# Antibody Fv variants against an iron-only hydrogenase system regulator

Target, from the Terrabacteria group: MDTRVALIGIIVEDPGAVDALNGILHEYSAYIIGRMGIPYRQKHINVISIAVDAPQDCISALSGKIGRLHGVSTKTAYSNVIFSGEQKTQNT

Starting antibody Fv: VH: QVQLVQSGAEVKKPGASVKVSCKASGYTSSHNKLNWVRQAPGQGLEWMGWIAMKRGRTNYAQKVQGRVTMTADTSTSTAYMDLRSLRSDDTAVYYCARIKYSEDGTVSSVWGQGTTVTVSS VL: DIVMTQTPLSLSVTPGQPASISCKSSQSLVDFLGTTYLYWYLQKPGQPPQLLIYKVSNRDSGVPDRFSGSGSGTDFTLKISRVEAEDVGIYYCMQSGFHSLTFGQGTKVEIK

The site centred on the target's helical stretch from Val18 to Tyr31. The antibody's heavy chain covered the end around Glu27, Ala30 and Tyr31 and reached target Asp57 and Cys58. The light chain covered target Asn22 and His26 and neighbouring strand residues, including Arg35 and Ile48.

All structures and outcomes here were computed from predicted interfaces, and none was measured. Numbering runs sequentially along each chain. Each trial applied two swaps to the incumbent, the best design so far.

## The heavy-chain rim

Trial 1 combined heavy-chain Ser29Gly and Gly105Asn and ranked about level with the start, which stayed the incumbent. Position 29, in CDR-H1, made no lasting contact with either residue. In CDR-H3, Asn105 rested against target Asp19, which glycine had only grazed. Losses elsewhere, including light-chain Lys55's salt bridge to Asp19, may have offset the added contact.

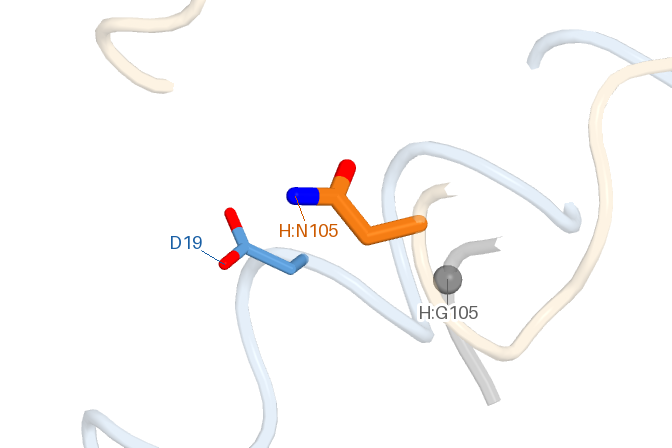
Heavy-chain Gly105Asn beside target Asp19, with the old residue in gray, the new in orange and the target in blue. Only one of the repeated predictions is pictured each time, with dashes for its possible hydrogen bonds; a bond that most other predictions lack is treated as absent in the text.

Trial 2 paired heavy-chain Ser29Gly with Lys54Asn, and predicted affinity held steady. In CDR-H2, Lys54 had formed a salt bridge with target Asp57, a backbone hydrogen bond to Tyr31 and a contact with Cys58. Asparagine only brushed the last two, suggesting that the lysine's interactions brought little net benefit.

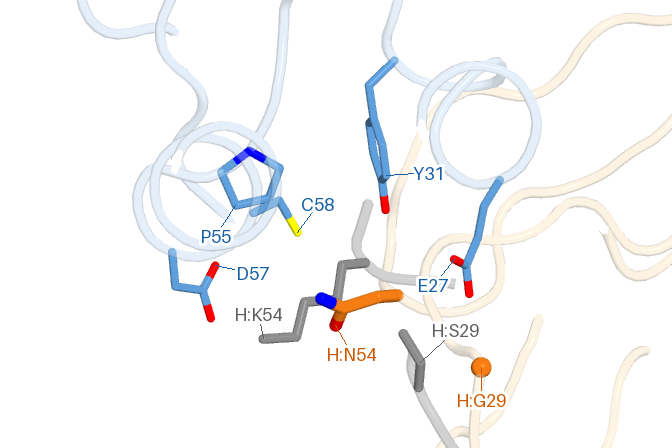
Heavy-chain Lys54Asn and Ser29Gly, with target Glu27, Tyr31, Asp57 and Cys58.

In trial 3, heavy-chain Ser29Thr and Ile99Arg left the ranking essentially unchanged. Threonine found no steady partner, and Arg99 in CDR-H3 merely skimmed target Glu27, as isoleucine had. The opposite charges formed no salt bridge.

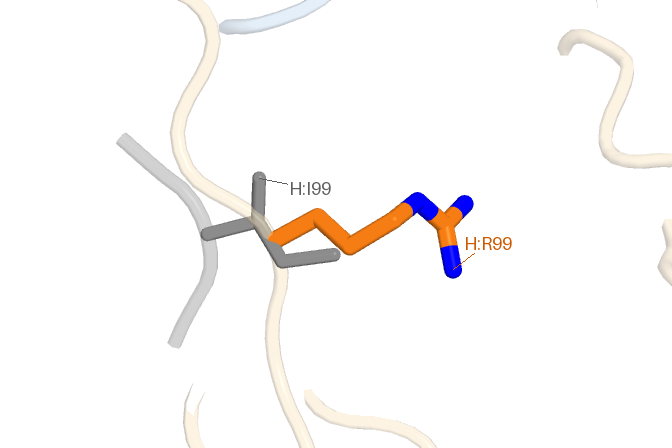
Heavy-chain Ile99Arg, with no target residue near enough to draw.

## The helix face, adjoining strands and surrounding loops

Trial 4 introduced heavy-chain Tyr101Asn and light-chain Phe98Arg, and ranked worse. Tyr101 had lain along target Gly23, His26 and Glu27, while Phe98 in CDR-L3 had contacted target Leu25, His26, Ser29, Ile32 and Arg35. The variant could not be placed reliably on the target. Removing both rings, or putting a positive charge near target Arg35, may have been responsible.

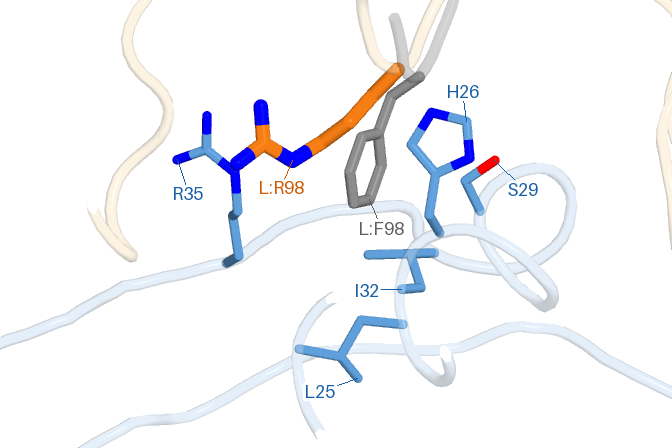
Light-chain Phe98Arg, with target Leu25, His26, Ser29, Ile32 and Arg35.

Heavy-chain Gly105Lys and light-chain Leu33Phe, in trial 5, produced no clear predicted change. Lys105 did not settle on the target. In CDR-L1, Phe33 kept leucine's contacts with target Leu21, Asn22 and Ile48 and added Val18 and Leu25. Neighbouring light-chain Phe32 lost its contact with Ile48, so the larger ring may mostly have redistributed the hydrophobic packing.

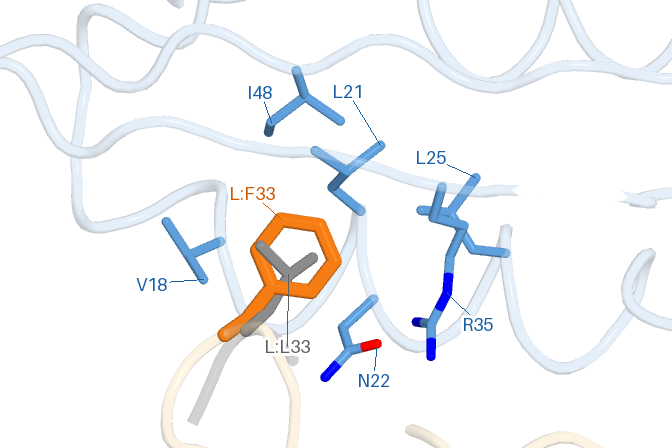
Light-chain Leu33Phe among target Val18, Leu21, Asn22, Leu25 and Ile48.

Trial 6 made heavy-chain Gly56Met and Arg57Lys in CDR-H2 and roughly tied with the incumbent. Met56 lost glycine's faint contact with target Tyr31. Lys57 hydrogen-bonded to the backbone of target Ala30, which arginine had scarcely reached. Heavy-chain Arg55 gained a salt bridge to target Asp53 as heavy-chain Lys54 lost its backbone bond to Tyr31, apparently an even exchange.

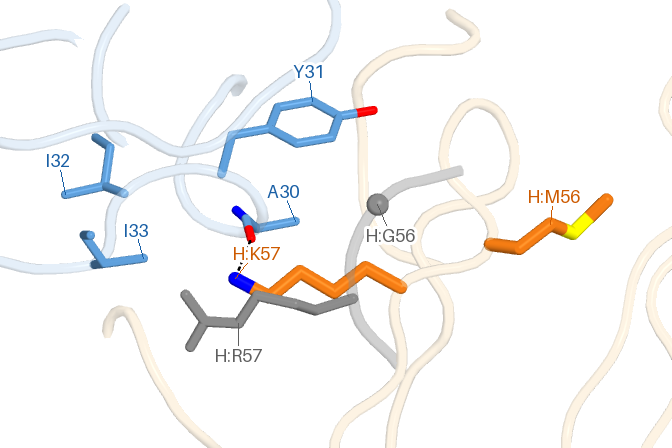
Heavy-chain Arg57Lys and Gly56Met, with target Ala30, Tyr31, Ile32 and Ile33.

With heavy-chain Glu103Asp and light-chain Leu33Phe in trial 7, the modelled interaction was about as strong as before. The shorter acid in CDR-H3 lost the salt bridge to target Lys65 and most of its contact with Ile24. Phe33 again reached target Val18, and again the extra packing came without an overall advantage.

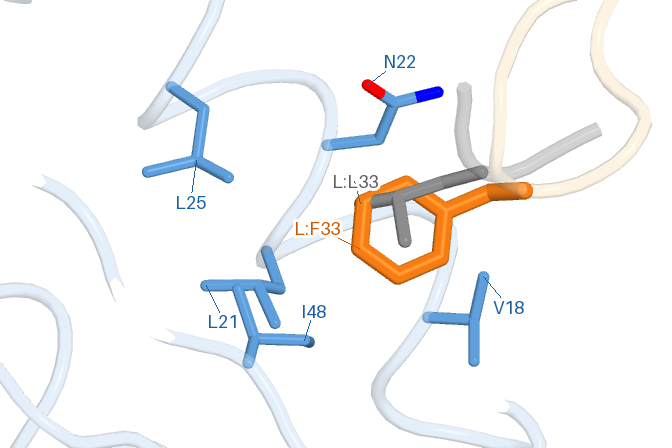
Light-chain Leu33Phe beside target Val18, Leu21, Asn22, Leu25 and Ile48.

Trial 8 combined heavy-chain Ala52Ile with light-chain Phe98Val, and the modelled interface deteriorated. Valine only grazed the surface the ring had covered. Ile52 in CDR-H2 added target Ala30 to alanine's contact with Tyr31, but the antibody shifted and heavy-chain Lys54 lost its bonds to target Tyr31 and Asp57. The branched side chain may have crowded the helix.

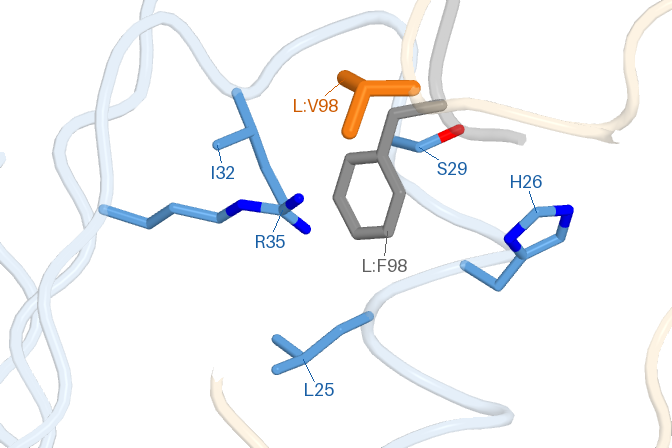
Light-chain Phe98Val, with target Leu25, His26, Ser29, Ile32 and Arg35.

Trial 9 paired light-chain Phe98Val with light-chain Ser96Gly and ranked alongside the incumbent. Val98 retained firm contact only with target Arg35, and position 96 stayed at the edge of target His26. Because valine was tolerated here, heavy-chain Ile52 became the likelier cause of the previous loss, although neither trial isolated a swap.

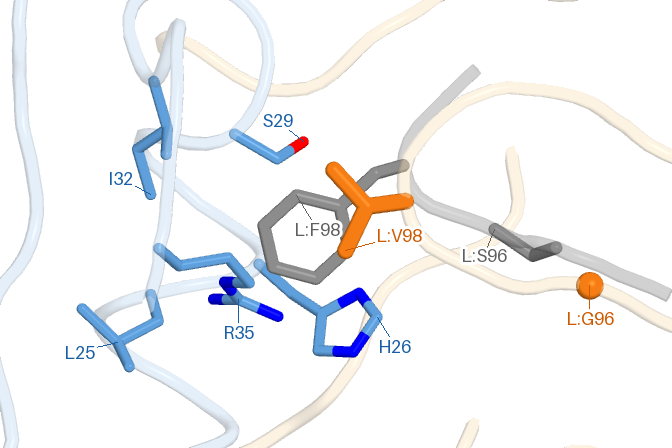
Light-chain Phe98Val and Ser96Gly, with target Leu25, His26, Ser29, Ile32 and Arg35.

## The heavy-chain loops along the helix

In trial 10, heavy-chain His31Trp and Tyr101Ser left predicted affinity about where it was. Tryptophan in CDR-H1 kept histidine's contacts with target Tyr28 and Cys58 and added Tyr31 and Asp57. Ser101 gave up tyrosine's packing along the helix and its backbone hydrogen bond to target Glu27. One ring may have compensated for the other.

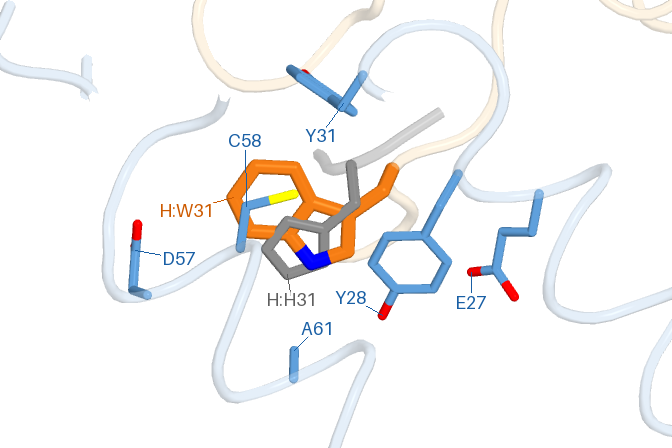
Heavy-chain His31Trp, with target Tyr28, Tyr31, Asp57 and Cys58.

Trial 11, heavy-chain Lys33Asn with Gly56Leu, gave a predicted loss. Lys33 had hydrogen-bonded to target Ser29 and leaned on Ala30, whereas Gly56 had hardly met the target. No dependable binding orientation emerged. Asparagine may have been too short to replace the lysine, a plausible reading because bulky methionine had been tolerated at position 56.

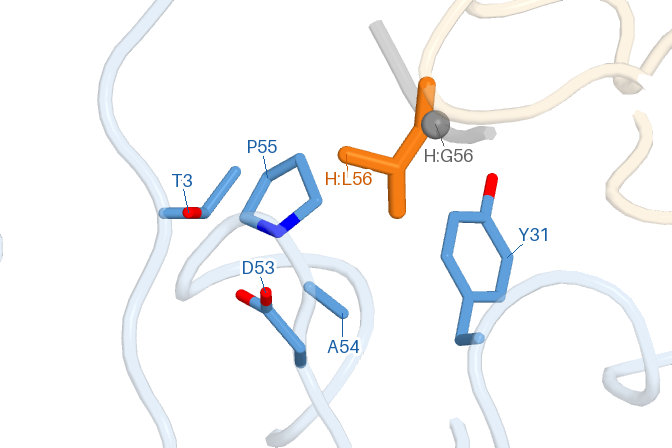
Heavy-chain Gly56Leu, with target Thr3, Tyr31, Asp53, Ala54 and Pro55.

Trial 12 made heavy-chain Ala52Tyr and Arg98His, and predicted affinity fell. Tyr52 contacted target Ala30 as well as Tyr31 and hydrogen-bonded to the backbone of Glu27. However, that glutamate lost its packing with heavy-chain Asn32, its backbone bond with heavy-chain Tyr101 and its slight contact with position 98. Both enlargements of Ala52 had now accompanied losses, suggesting limited room there.

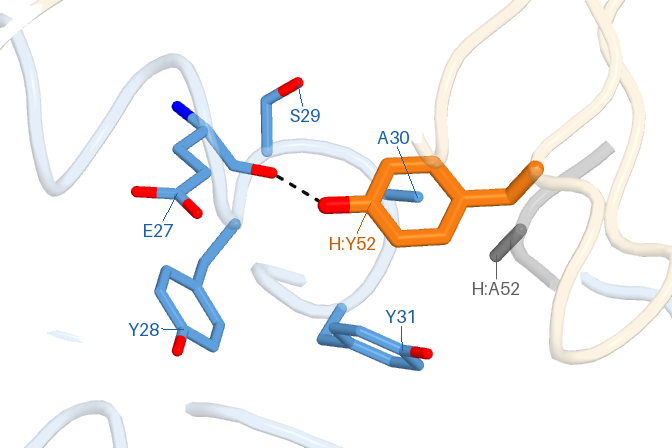
Heavy-chain Ala52Tyr beside the target stretch from Glu27 to Tyr31.

Heavy-chain Lys100Tyr and Gly105Glu, both in CDR-H3, ranked worse in trial 13. The original residues had only skirted target Glu27 and Asp19, respectively, and the variant's placement was too uncertain to assign contacts. Removing a positive charge and adding a negative one near these acids may have been unfavorable. Asparagine and lysine had both been tolerated at position 105.

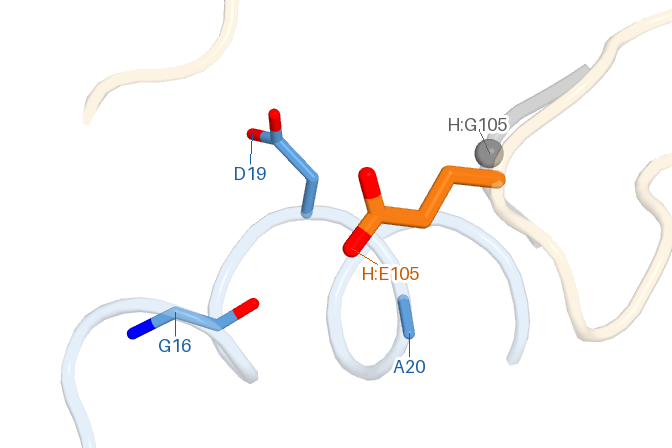
Heavy-chain Gly105Glu, with target Gly16, Asp19 and Ala20.

Trial 14 applied heavy-chain His31Pro and Asn32Gly to the still unchanged start, and the modelled interface improved. Pro31 kept contact with target Tyr28 but not Cys58, and Gly32 lost most of asparagine's contact with target Glu27. Light-chain Tyr37 gained a hydrogen bond to target Asn22, but that had also occurred in level-ranking variants. The contacts therefore did not explain the result, though proline's rigidity and glycine's freedom may have suited the loop's shape. Both swaps were carried forward.

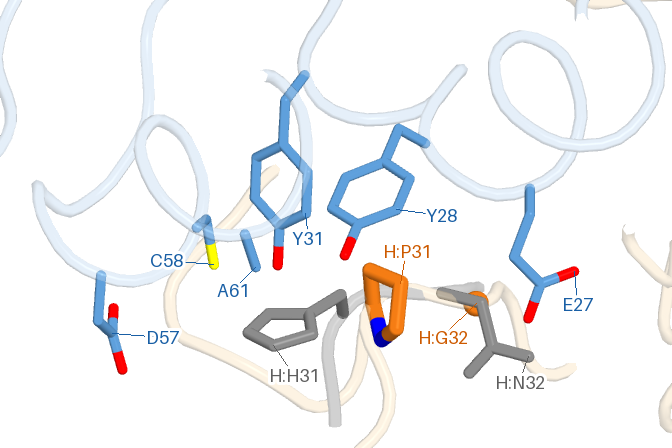
Heavy-chain His31Pro and Asn32Gly, with target Glu27, Tyr28, Tyr31 and Cys58.

## CDR-H2 and the patch around target Tyr31

Trial 15 added heavy-chain Lys54Ala and light-chain Gly97Asp, and predicted affinity rose. Ala54 made no steady contact, but neighbouring heavy-chain Arg55 took over the salt bridge to target Asp57, hinting that the adjacent positive charges had been redundant. Heavy-chain Pro31 also gained contact with target Glu27. Light-chain Asp97, like glycine, only brushed target His26. Neither swap could be credited alone, and both entered the incumbent.

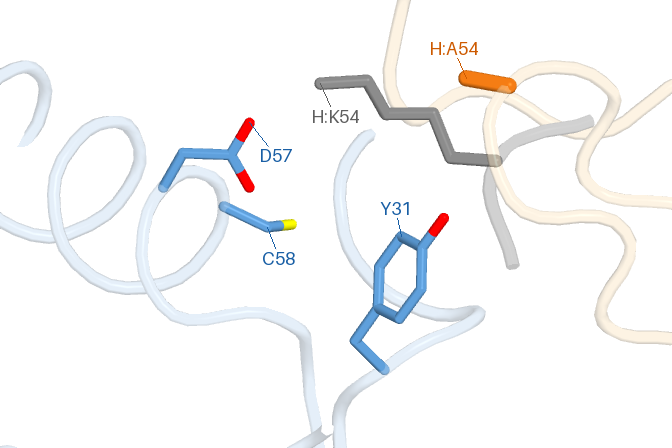
Heavy-chain Lys54Ala, with target Tyr31, Asp57 and Cys58.

With heavy-chain Arg55Tyr and Glu103Asp in trial 16, the modelled interaction got stronger. Tyr55 kept arginine's contacts with target Tyr31 and Pro55, left Met1, and lay against Asp57 and Cys58. A hydrogen bond to Asp57 replaced the salt bridge. Asp103 held contact with target Ile24 but lost the bridge to Lys65. Tyrosine, offering both a flat packing surface and a polar group, seemed the likelier contributor, though it was not tested alone. Both swaps were kept.

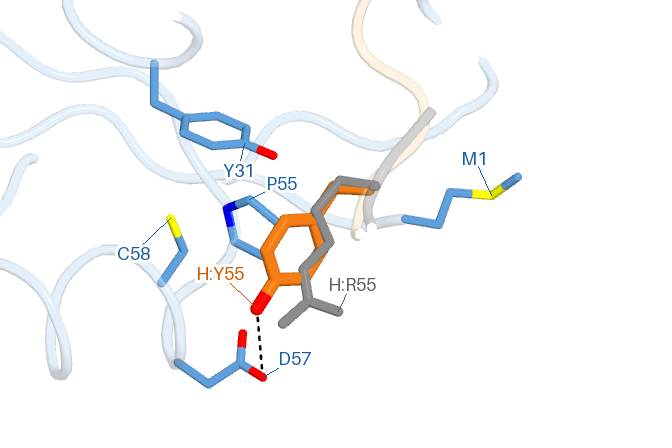
Heavy-chain Arg55Tyr, with target Met1, Tyr31, Pro55, Asp57 and Cys58.

Trial 17 combined heavy-chain Arg57Leu and light-chain Phe98Met, for a predicted loss. In this incumbent, Arg57 made both a salt bridge to target Asp53 and a hydrogen bond to its backbone. Leucine touched target Ala30 and Tyr31 but could supply neither bond. Met98 preserved the ring's contacts except for target Ile32. The missing polar bonds were a plausible cause, and the incumbent stayed.

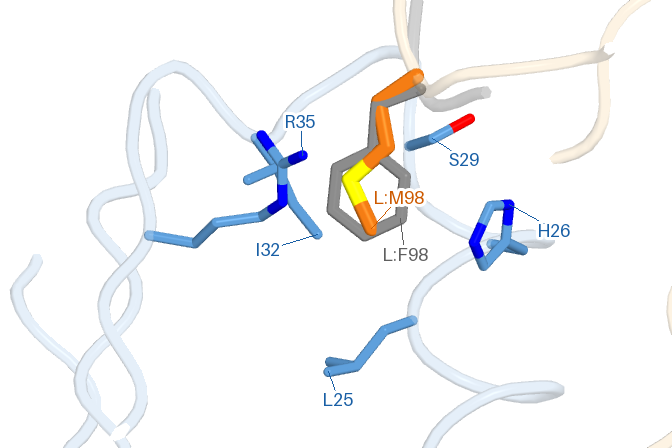
Light-chain Phe98Met, with target Leu25, His26, Ser29, Ile32 and Arg35.

## The whole interface

The best design came from trial 16 and ranked far better than the start, with a confidently predicted interface. It carried heavy-chain His31Pro, Asn32Gly, Lys54Ala, Arg55Tyr and Glu103Asp, plus light-chain Gly97Asp.

Its sequence: VH: QVQLVQSGAEVKKPGASVKVSCKASGYTSSPGKLNWVRQAPGQGLEWMGWIAMAYGRTNYAQKVQGRVTMTADTSTSTAYMDLRSLRSDDTAVYYCARIKYSDDGTVSSVWGQGTTVTVSS VL: DIVMTQTPLSLSVTPGQPASISCKSSQSLVDFLGTTYLYWYLQKPGQPPQLLIYKVSNRDSGVPDRFSGSGSGTDFTLKISRVEAEDVGIYYCMQSDFHSLTFGQGTKVEIK

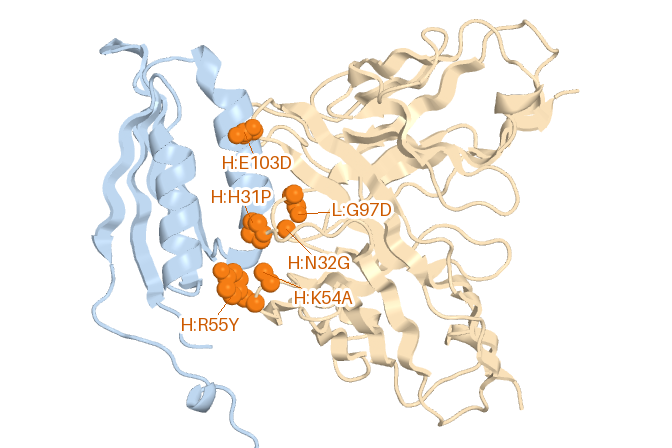
The final complex, with the target in pale blue, the antibody in pale orange and side chains differing from the start as orange spheres.

The predictions favored aromatic and hydrophobic side chains across the helix and strands. Heavy-chain Tyr101 covered target Gly23, His26 and Glu27, and heavy-chain Trp50 met Ala30. Light-chain Phe32, Leu33 and Phe98 shared the patch around target Leu21, Leu25, Arg35 and Ile48, while heavy-chain Tyr55 spanned target Tyr31 and Asp57.

Polar partners surrounded this packing. Heavy-chain Lys33 bonded to target Ser29, and light-chain Asp31 and Thr35 to target Asn22. Basic heavy-chain Arg57, heavy-chain Arg98 and light-chain Lys55 paired with target Asp53, Glu27 and Asp19, respectively.

The predictions also favored the proline–glycine pair at heavy-chain 31 and 32, and small residues at heavy-chain 52 and 54. With the caution that every swap had a partner, they argued against enlarging heavy-chain Ala52, losing the polar reach of heavy-chain Lys33 or Arg57, making CDR-H3 more negative near the target's acids, or removing the rings of heavy-chain Tyr101 and light-chain Phe98 together.